This site asks a binder to handle oil and charge in the same small area. Strands of the target display leucines and a tyrosine right beside arginines, with an aspartate on a neighbouring loop. Nonpolar side chains gain from being covered, whereas charged ones pay for losing water unless they are offered a partner.

The target is a cyclic nucleotide-binding domain-containing protein from Pseudazoarcus pumilus: MLQPLIEFLCTHSPYSSVPPTQIAFLAKRLQSRYYARGQPVAADGGLCIVRRGRIALSASDATTLEAGATLLGPCQGIAATDTLCLELDADGFDALGRQAPDLARALADAGLPRSRPQQPD

The starting design is a 69-residue helical minibinder: LIEIFRRLERIRREGGPDVVARPRAYVAELHRQGKISDQMLDIANAALDDGMSPQQFVDSVKLWLRRNN

Modelled complex:
Amino acid sequence: MLQPLIEFLCTHSPYSSVPPTQIAFLAKRLQSRYYARGQPVAADGGLCIVRRGRIALSASDATTLEAGATLLGPCQGIAATDTLCLELDADGFDALGRQAPDLARALADAGLPRSRPQQPD
Amino acid sequence: LIEIFRRLERIRREGGPDVVARPRAYVAELHRQGKISDQMLDIANAALDDGMSPQQFVDSVKLWLRRNN
Repeated sequence: MLQPLIEFLCTHSPYSSVPPTQIAFLAKRLQSRYYARGQPVAADGGLCIVRRGRIALSASDATTLEAGATLLGPCQGIAATDTLCLELDADGFDALGRQAPDLARALADAGLPRSRPQQPD
Repeated sequence: LIEIFRRLERIRREGGPDVVARPRAYVAELHRQGKISDQMLDIANAALDDGMSPQQFVDSVKLWLRRNN
């Protein structure tokens, strides 16, 4: 039963403006993933939501994701604390346009941060 | 000495059937014993609320015990 997850989503932007049935669609497809403090976060999907904890997206710590925050695209960073993430793979993200169009629009309009791949050099 | 007692002790030490069958009670007991923090208990319960698979949950618990204590 995913009701606590749905309630969590519905209380955070941009999900709070989206019909609950489309939030339920998202909730059913999110995968929960734990990262220990200091562990690299490397999520290759289209969406990453911080359920608990905090992720530092760059070596400078200038950009951090707190609980409730959403990052579009692949997430690369370091868990700044013990962290629980909700991750949507690329196939699930692609399905949003067809199955949850109001959610997809809300995500596109929210100006959400994106992680950039770290330069090897 | 009793086979039943020995079997229960083996299950308790390994965390196998208890963490799969009663995951919330298992982590509540770890918290009561001081083996995980208030914050780790909250994360564990949120993961279960979110439908984390039993295998991922077991793996996460092992990591919590190894890396945080």

All structures and binding effects here are model predictions, not experimental findings.

At the outset, the binder's helix 3 lays M40, D42, I43, A46, A47, D49 and D50 across the target, with D42 and D50 forming salt bridges to the target's R52 and R51. Binder M52 follows in a loop, and helix 4 brings S60, L63, W64 and R67 to the target's Y34 and A36. Mutations always refer to the binder. Each variant is built on, and compared with, the best design so far, called the baseline.

## Variant 1: S60R

Per the model, S60R probably lowers affinity for the target by a wide margin. The small serine on helix 4 rests against the target's Y34. Arginine loses that contact and brings its positive charge close to the target's R33. Repulsion is a likely cause, perhaps compounded by the difficulty of housing so long a side chain. The baseline keeps S60.

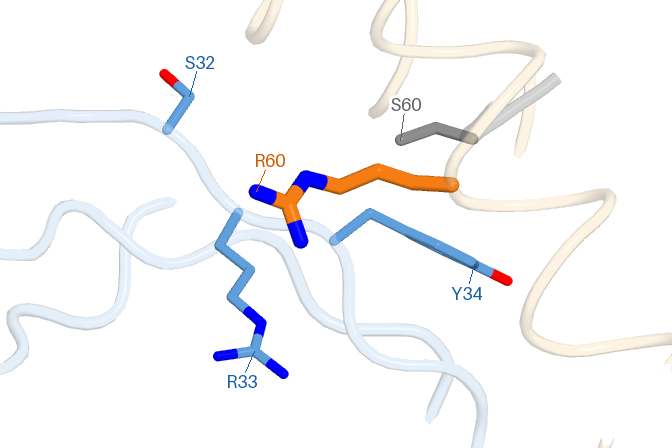
S60R near the target's S32, R33 and Y34, with the old side chain in gray, the new one in orange and target residues in blue. These views use one predicted model apiece and draw its polar contacts as dashes; the discussion ignores those that don't recur across predictions.

## Variant 2: M40F+I43A

The predicted affinity of M40F+I43A, set against the baseline, comes out far behind. Both positions lie on helix 3. Methionine touches the target's Y34 and D82, while phenylalanine keeps only Y34. Isoleucine leans on the target's R52 and D82, while alanine merely grazes R52 and L84. Binder W64 gains a hydrogen bond to D82, yet the pair is dropped. Shrinking the isoleucine may leave a poorly filled space, though this variant alone cannot apportion blame.

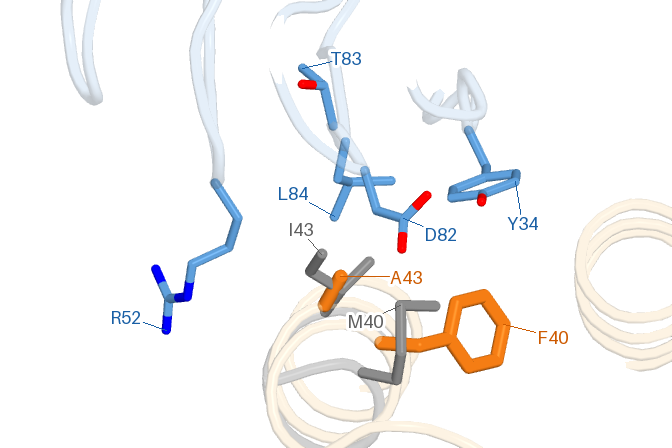
M40F+I43A with the target's Y34, R52, D82, T83 and L84.

## Variant 3: S53P+N68V

Relative to the baseline, S53P+N68V is predicted to strengthen the association with the target. Position 53 is in the loop before helix 4, and position 68 is at that helix's far end. Neither holds a steady target contact before or after, so contacts do not explain the gain. Proline restricts the backbone and might steady the loop, but the mutations arrive together and neither can yet take credit. Both enter the baseline.

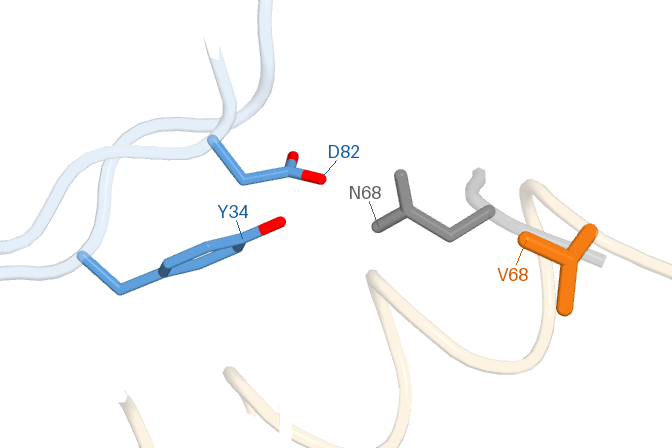
N68V with the target's Y34 and D82.

## Variant 4: D50F

The model suggests that D50F sharply lowers affinity. Aspartate, at the end of helix 3, touches the target's L5, R51 and L86 and pairs its charge with R51. Phenylalanine reaches the same residues but cannot form the salt bridge. Binder A46, D49 and L63 also lose contact with the target's R51, P4 and Y34, respectively, although binder W64 gains a hydrogen bond to Y34. Nearby leucines make a nonpolar ring look attractive, but it apparently cannot repay the lost charge pair. D50 stays.

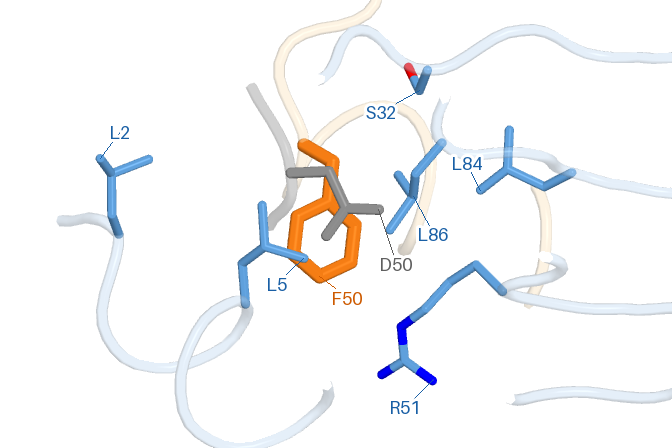
D50F among the target's L5, R51, L84 and L86.

## Variant 5: D18G

In predicted affinity, the D18G variant comes out behind the baseline. This loop position before helix 2 has no lasting target contact with either side chain. Binder W64 gains a hydrogen bond to the target's Y34, which does not account for a loss. Glycine may loosen the loop, but that is conjecture. The mutation is not kept.

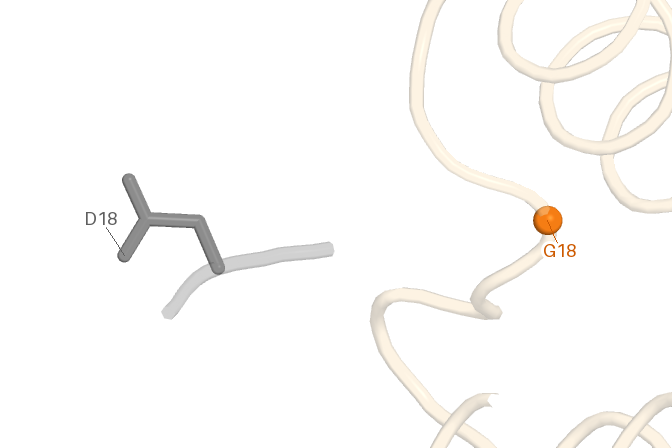
D18G, with the old binder laid onto the new pose and no target residue close enough to draw.

## Variant 6: D50N

Relative to the baseline, D50N weakens the modelled association. Asparagine has nearly the shape of aspartate without its charge, which makes the comparison informative. It still touches the target's L5 and L86 and makes a hydrogen bond, involving backbone, with the target's S32. However, the salt bridge to R51 disappears, as does binder A46's contact with that arginine. The charge itself seems to matter, and the baseline retains D50.

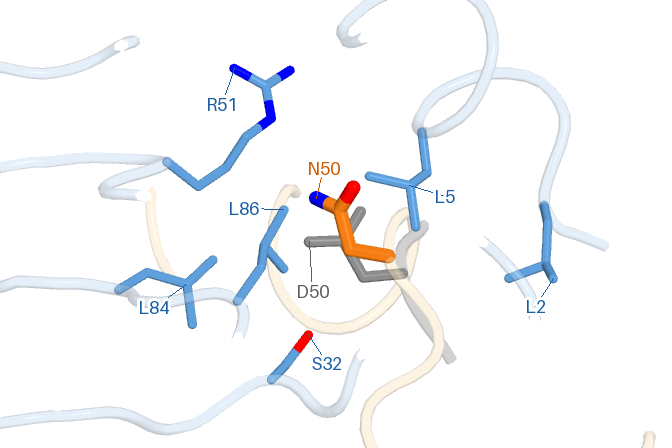
D50N with the target's L5, S32, R51 and L86.

## Variant 7: P23A

Per the model, P23A probably boosts affinity for the target. Position 23 lies in helix 2, and neither residue there engages the target steadily, so any explanation is indirect. Proline lacks the backbone NH used in helical hydrogen bonding, while alanine suits a helix well. A better-formed helix 2 could support the binding face. P23A joins the baseline.

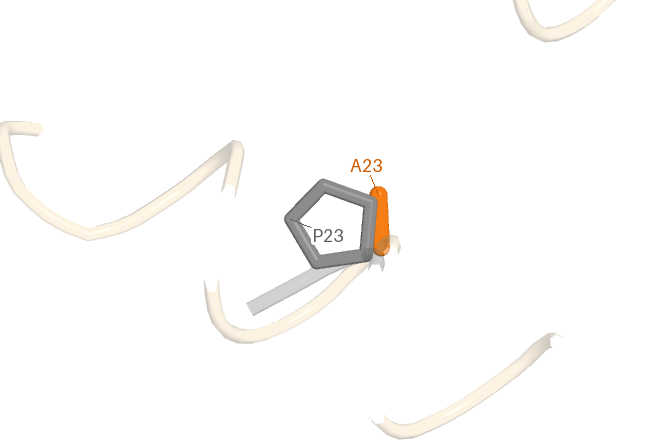
P23A, with no target residue close enough to draw.

## Variant 8: V68N

The computed affinity of V68N, set against the baseline, comes out ahead. This restores the original asparagine at the end of helix 4, again without steady target contact either way. Asparagine may suit a helix end better than branched, nonpolar valine. The reversal also suggests that S53P supplied the gain in variant 3, although P23A has since changed the background. The baseline now differs from the start by P23A+S53P.

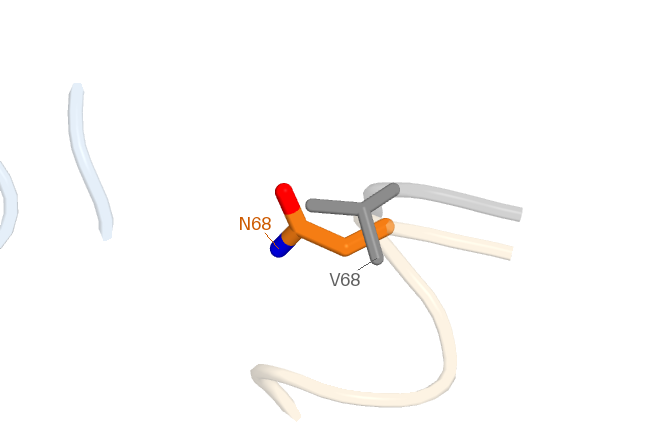
V68N, with no target residue near enough to be shown.

## Variant 9: D50Y+M52G

Relative to the baseline, D50Y+M52G is expected to weaken the association greatly. Tyrosine touches the target's P4, L5 and R51, but trades the salt bridge to R51 for a hydrogen bond and leaves L86. Glycine gives up the methionine's contacts with the target's S32 and R33. Binder A46, D49 and L63 also slip from the target's R51, P4 and A36, respectively. Both the lost charge and the stripped loop could contribute, and neither mutation is kept.

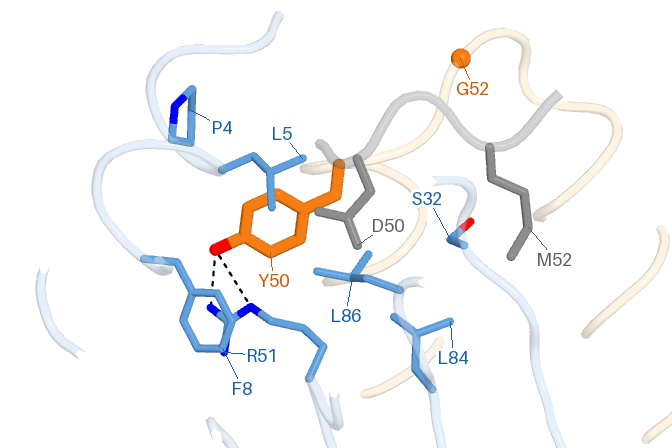
D50Y+M52G with the target's P4, L5, S32, R51 and L86.

## Variant 10: A46L+A47Q

According to the model, A46L+A47Q probably lowers affinity. On helix 3, leucine retains A46's contacts with the target's R51 and R52 and adds L84. Glutamine retains A47's contact with L84 and hydrogen-bonds to the target's S32. Binder I43 newly reaches L84, and binder M52 and Q56 reach the target's Q31. Meanwhile, binder D42 and I43 lose their packing against R52, and D49 leaves the target's P4. The added bulk seems to shift the helix, so new contacts come at the expense of existing ones. Both alanines remain.

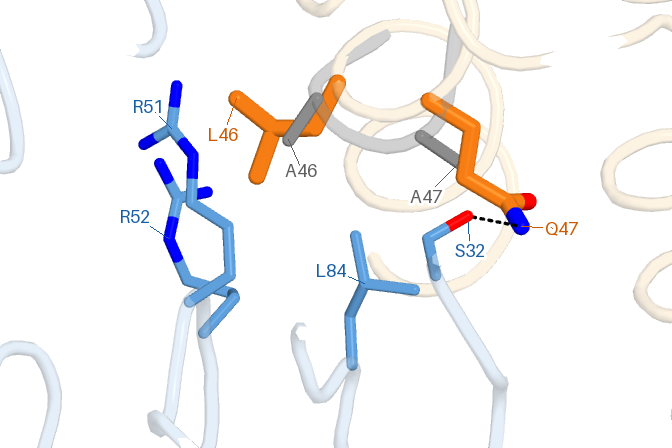
A46L+A47Q with the target's S32, R51, R52 and L84.

## Variant 11: W64Y

The predicted affinity of W64Y comes out about even with the baseline. Here the helix 4 tryptophan lies against the target's Y34 and hydrogen-bonds to D82. Tyrosine touches both without that bond. Elsewhere, binder Q39 gains a hydrogen bond to the target's T81, and binder I43 meets the target's T83. Either aromatic ring appears adequate, or the small gains offset the loss. W64 stays.

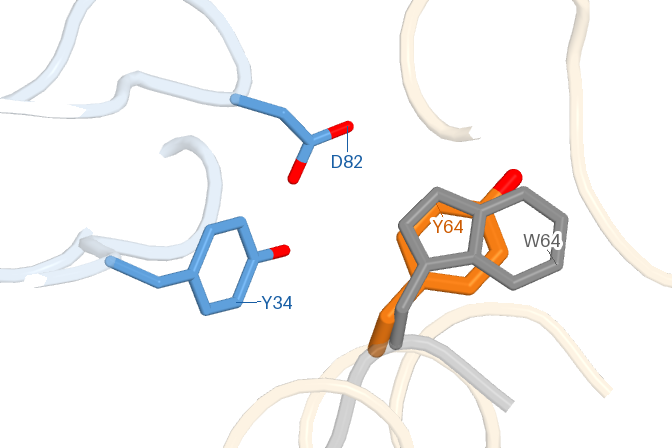
W64Y beside the target's Y34 and D82.

## Variant 12: A47S

Relative to the baseline, A47S leaves the modelled association essentially unaltered. Serine sits against the target's L84 just as alanine does, with no new hydrogen bond to the target. This helix 3 position seems to accept a hydroxyl on a small side chain, without rewarding it. The baseline keeps A47.

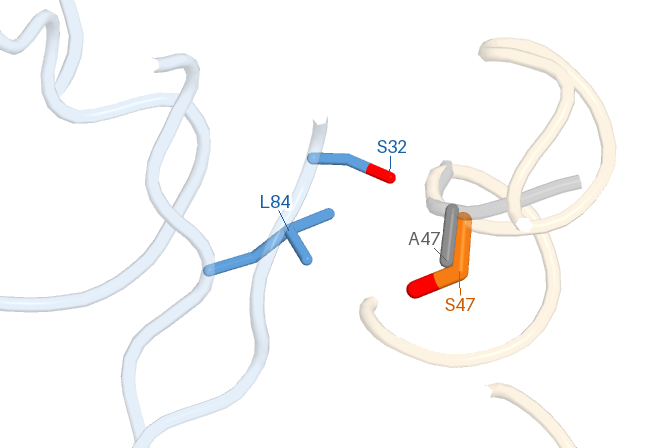
A47S with the target's S32 and L84.

## Variant 13: L63M

Per the model, L63M probably makes little difference to affinity. Both side chains extend from helix 4 to the target's Y34 and A36. Leucine and methionine are nonpolar and similar in volume, so this patch may care more about being covered than about exact shape. L63 is retained.

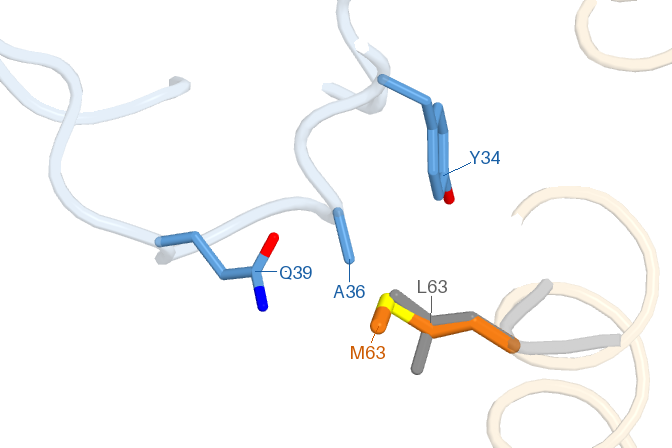
L63M with the target's Y34, A36 and Q39.

## Variant 14: M40F

The computed affinity of M40F, set against the baseline, comes out roughly level. In this background, methionine and phenylalanine each contact only the target's Y34, and the ring brings no evident advantage. With M40F tolerated alone, I43A becomes the likelier cause of the large loss in variant 2, though the baseline has changed in between. M40 stays.

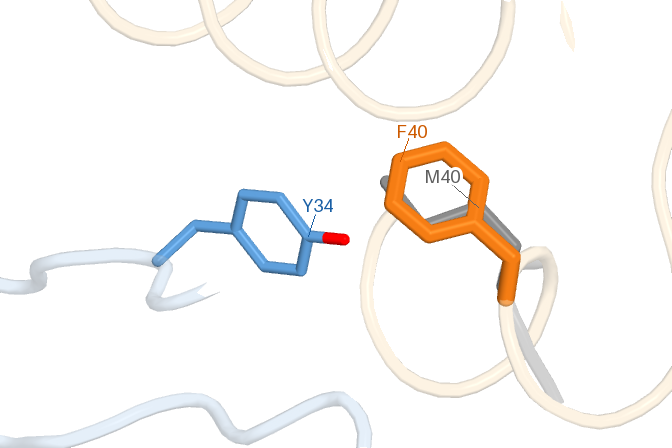
M40F beside the target's Y34.

## Variant 15: V20F+D50K

Relative to the baseline, V20F+D50K is predicted to weaken the association severely. The model cannot place this variant on the target with confidence, so its contacts cannot be read. Beforehand, V20 in helix 2 has no steady target contact, while D50 touches the target's L86 and pairs with R51. Lysine would put a positive charge by that arginine, a plausible cause, but the bulky phenylalanine might also disturb the binder's fold. Neither is carried forward.

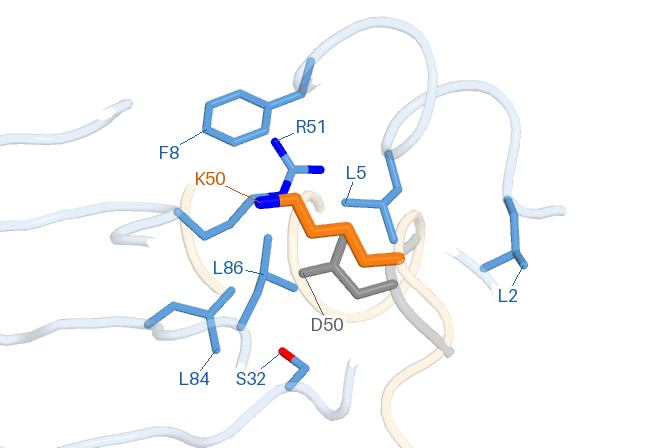
D50K, with the variant laid onto the earlier design's pose, near the target's L5, R51, L84 and L86.

## Variant 16: S60G

The model suggests that S60G leaves affinity about where it was. Glycine only brushes the target's Y34, where serine rests against it, and binder L63 loses its Y34 contact too. Serine's own contribution therefore looks modest. The loss with S60R more likely reflects what arginine introduces than what it replaces. The baseline keeps S60.

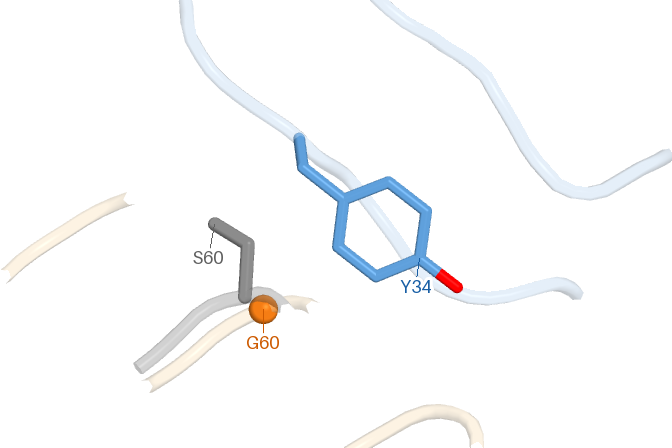
S60G next to the target's Y34.

## Variant 17: D50V

In predicted affinity, the D50V variant comes out behind the baseline. Valine contacts the target's L5 and L86 but abandons R51, and binder A46 and D49 lose the target's R51 and P4. Even a compact nonpolar residue fails to replace aspartate, again pointing to the salt bridge. The larger loss with phenylalanine hints that bulk adds a further penalty. D50 remains.

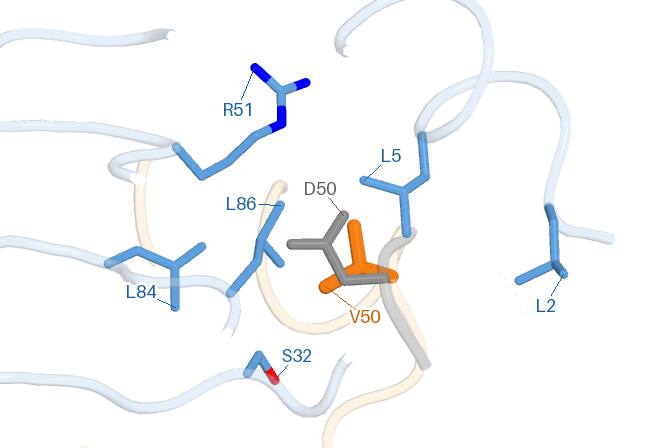
D50V among the target's L5, R51, L84 and L86.

## What the target asks of a binder

The best design carries P23A+S53P: LIEIFRRLERIRREGGPDVVARARAYVAELHRQGKISDQMLDIANAALDDGMPPQQFVDSVKLWLRRNN

It is predicted to bind far better than the start, with a confidently modelled interface, although neither mutated residue steadily touches the target.

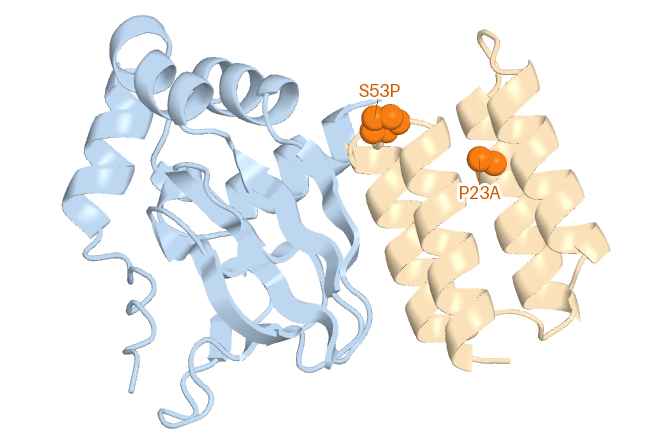
The whole final complex, with the target in pale blue, the binder in pale orange and side chains that differ from the start as orange spheres.

The predictions favor a binder that meets the target's arginines with acids. Aspartate at binder position 50, paired with R51, has the clearest support, since every variant replacing it falls behind. Binder D42 pairs similarly with R52, though it is never varied. Between them, the predictions favor a substantial nonpolar residue such as isoleucine at 43 and small residues at 46 and 47, with alanine or serine serving at 47.

Around the target's Y34 they allow more latitude: methionine or phenylalanine at binder position 40, serine or glycine at 60, leucine or methionine at 63, and tryptophan or tyrosine at 64. Binder M52 covers the target's S32 and R33, while binder Q56 and R67 hydrogen-bond to the target backbone at S32 and R37, though none is tested alone.

The predictions disfavor giving up the charge at 50, placing a positive side chain by the target's R33, enlarging 46 and 47 together, and probably shrinking 43. Away from the interface, they favor keeping binder D18 and N68, with alanine at 23 and probably proline at 53, perhaps because these help hold the binding face in shape.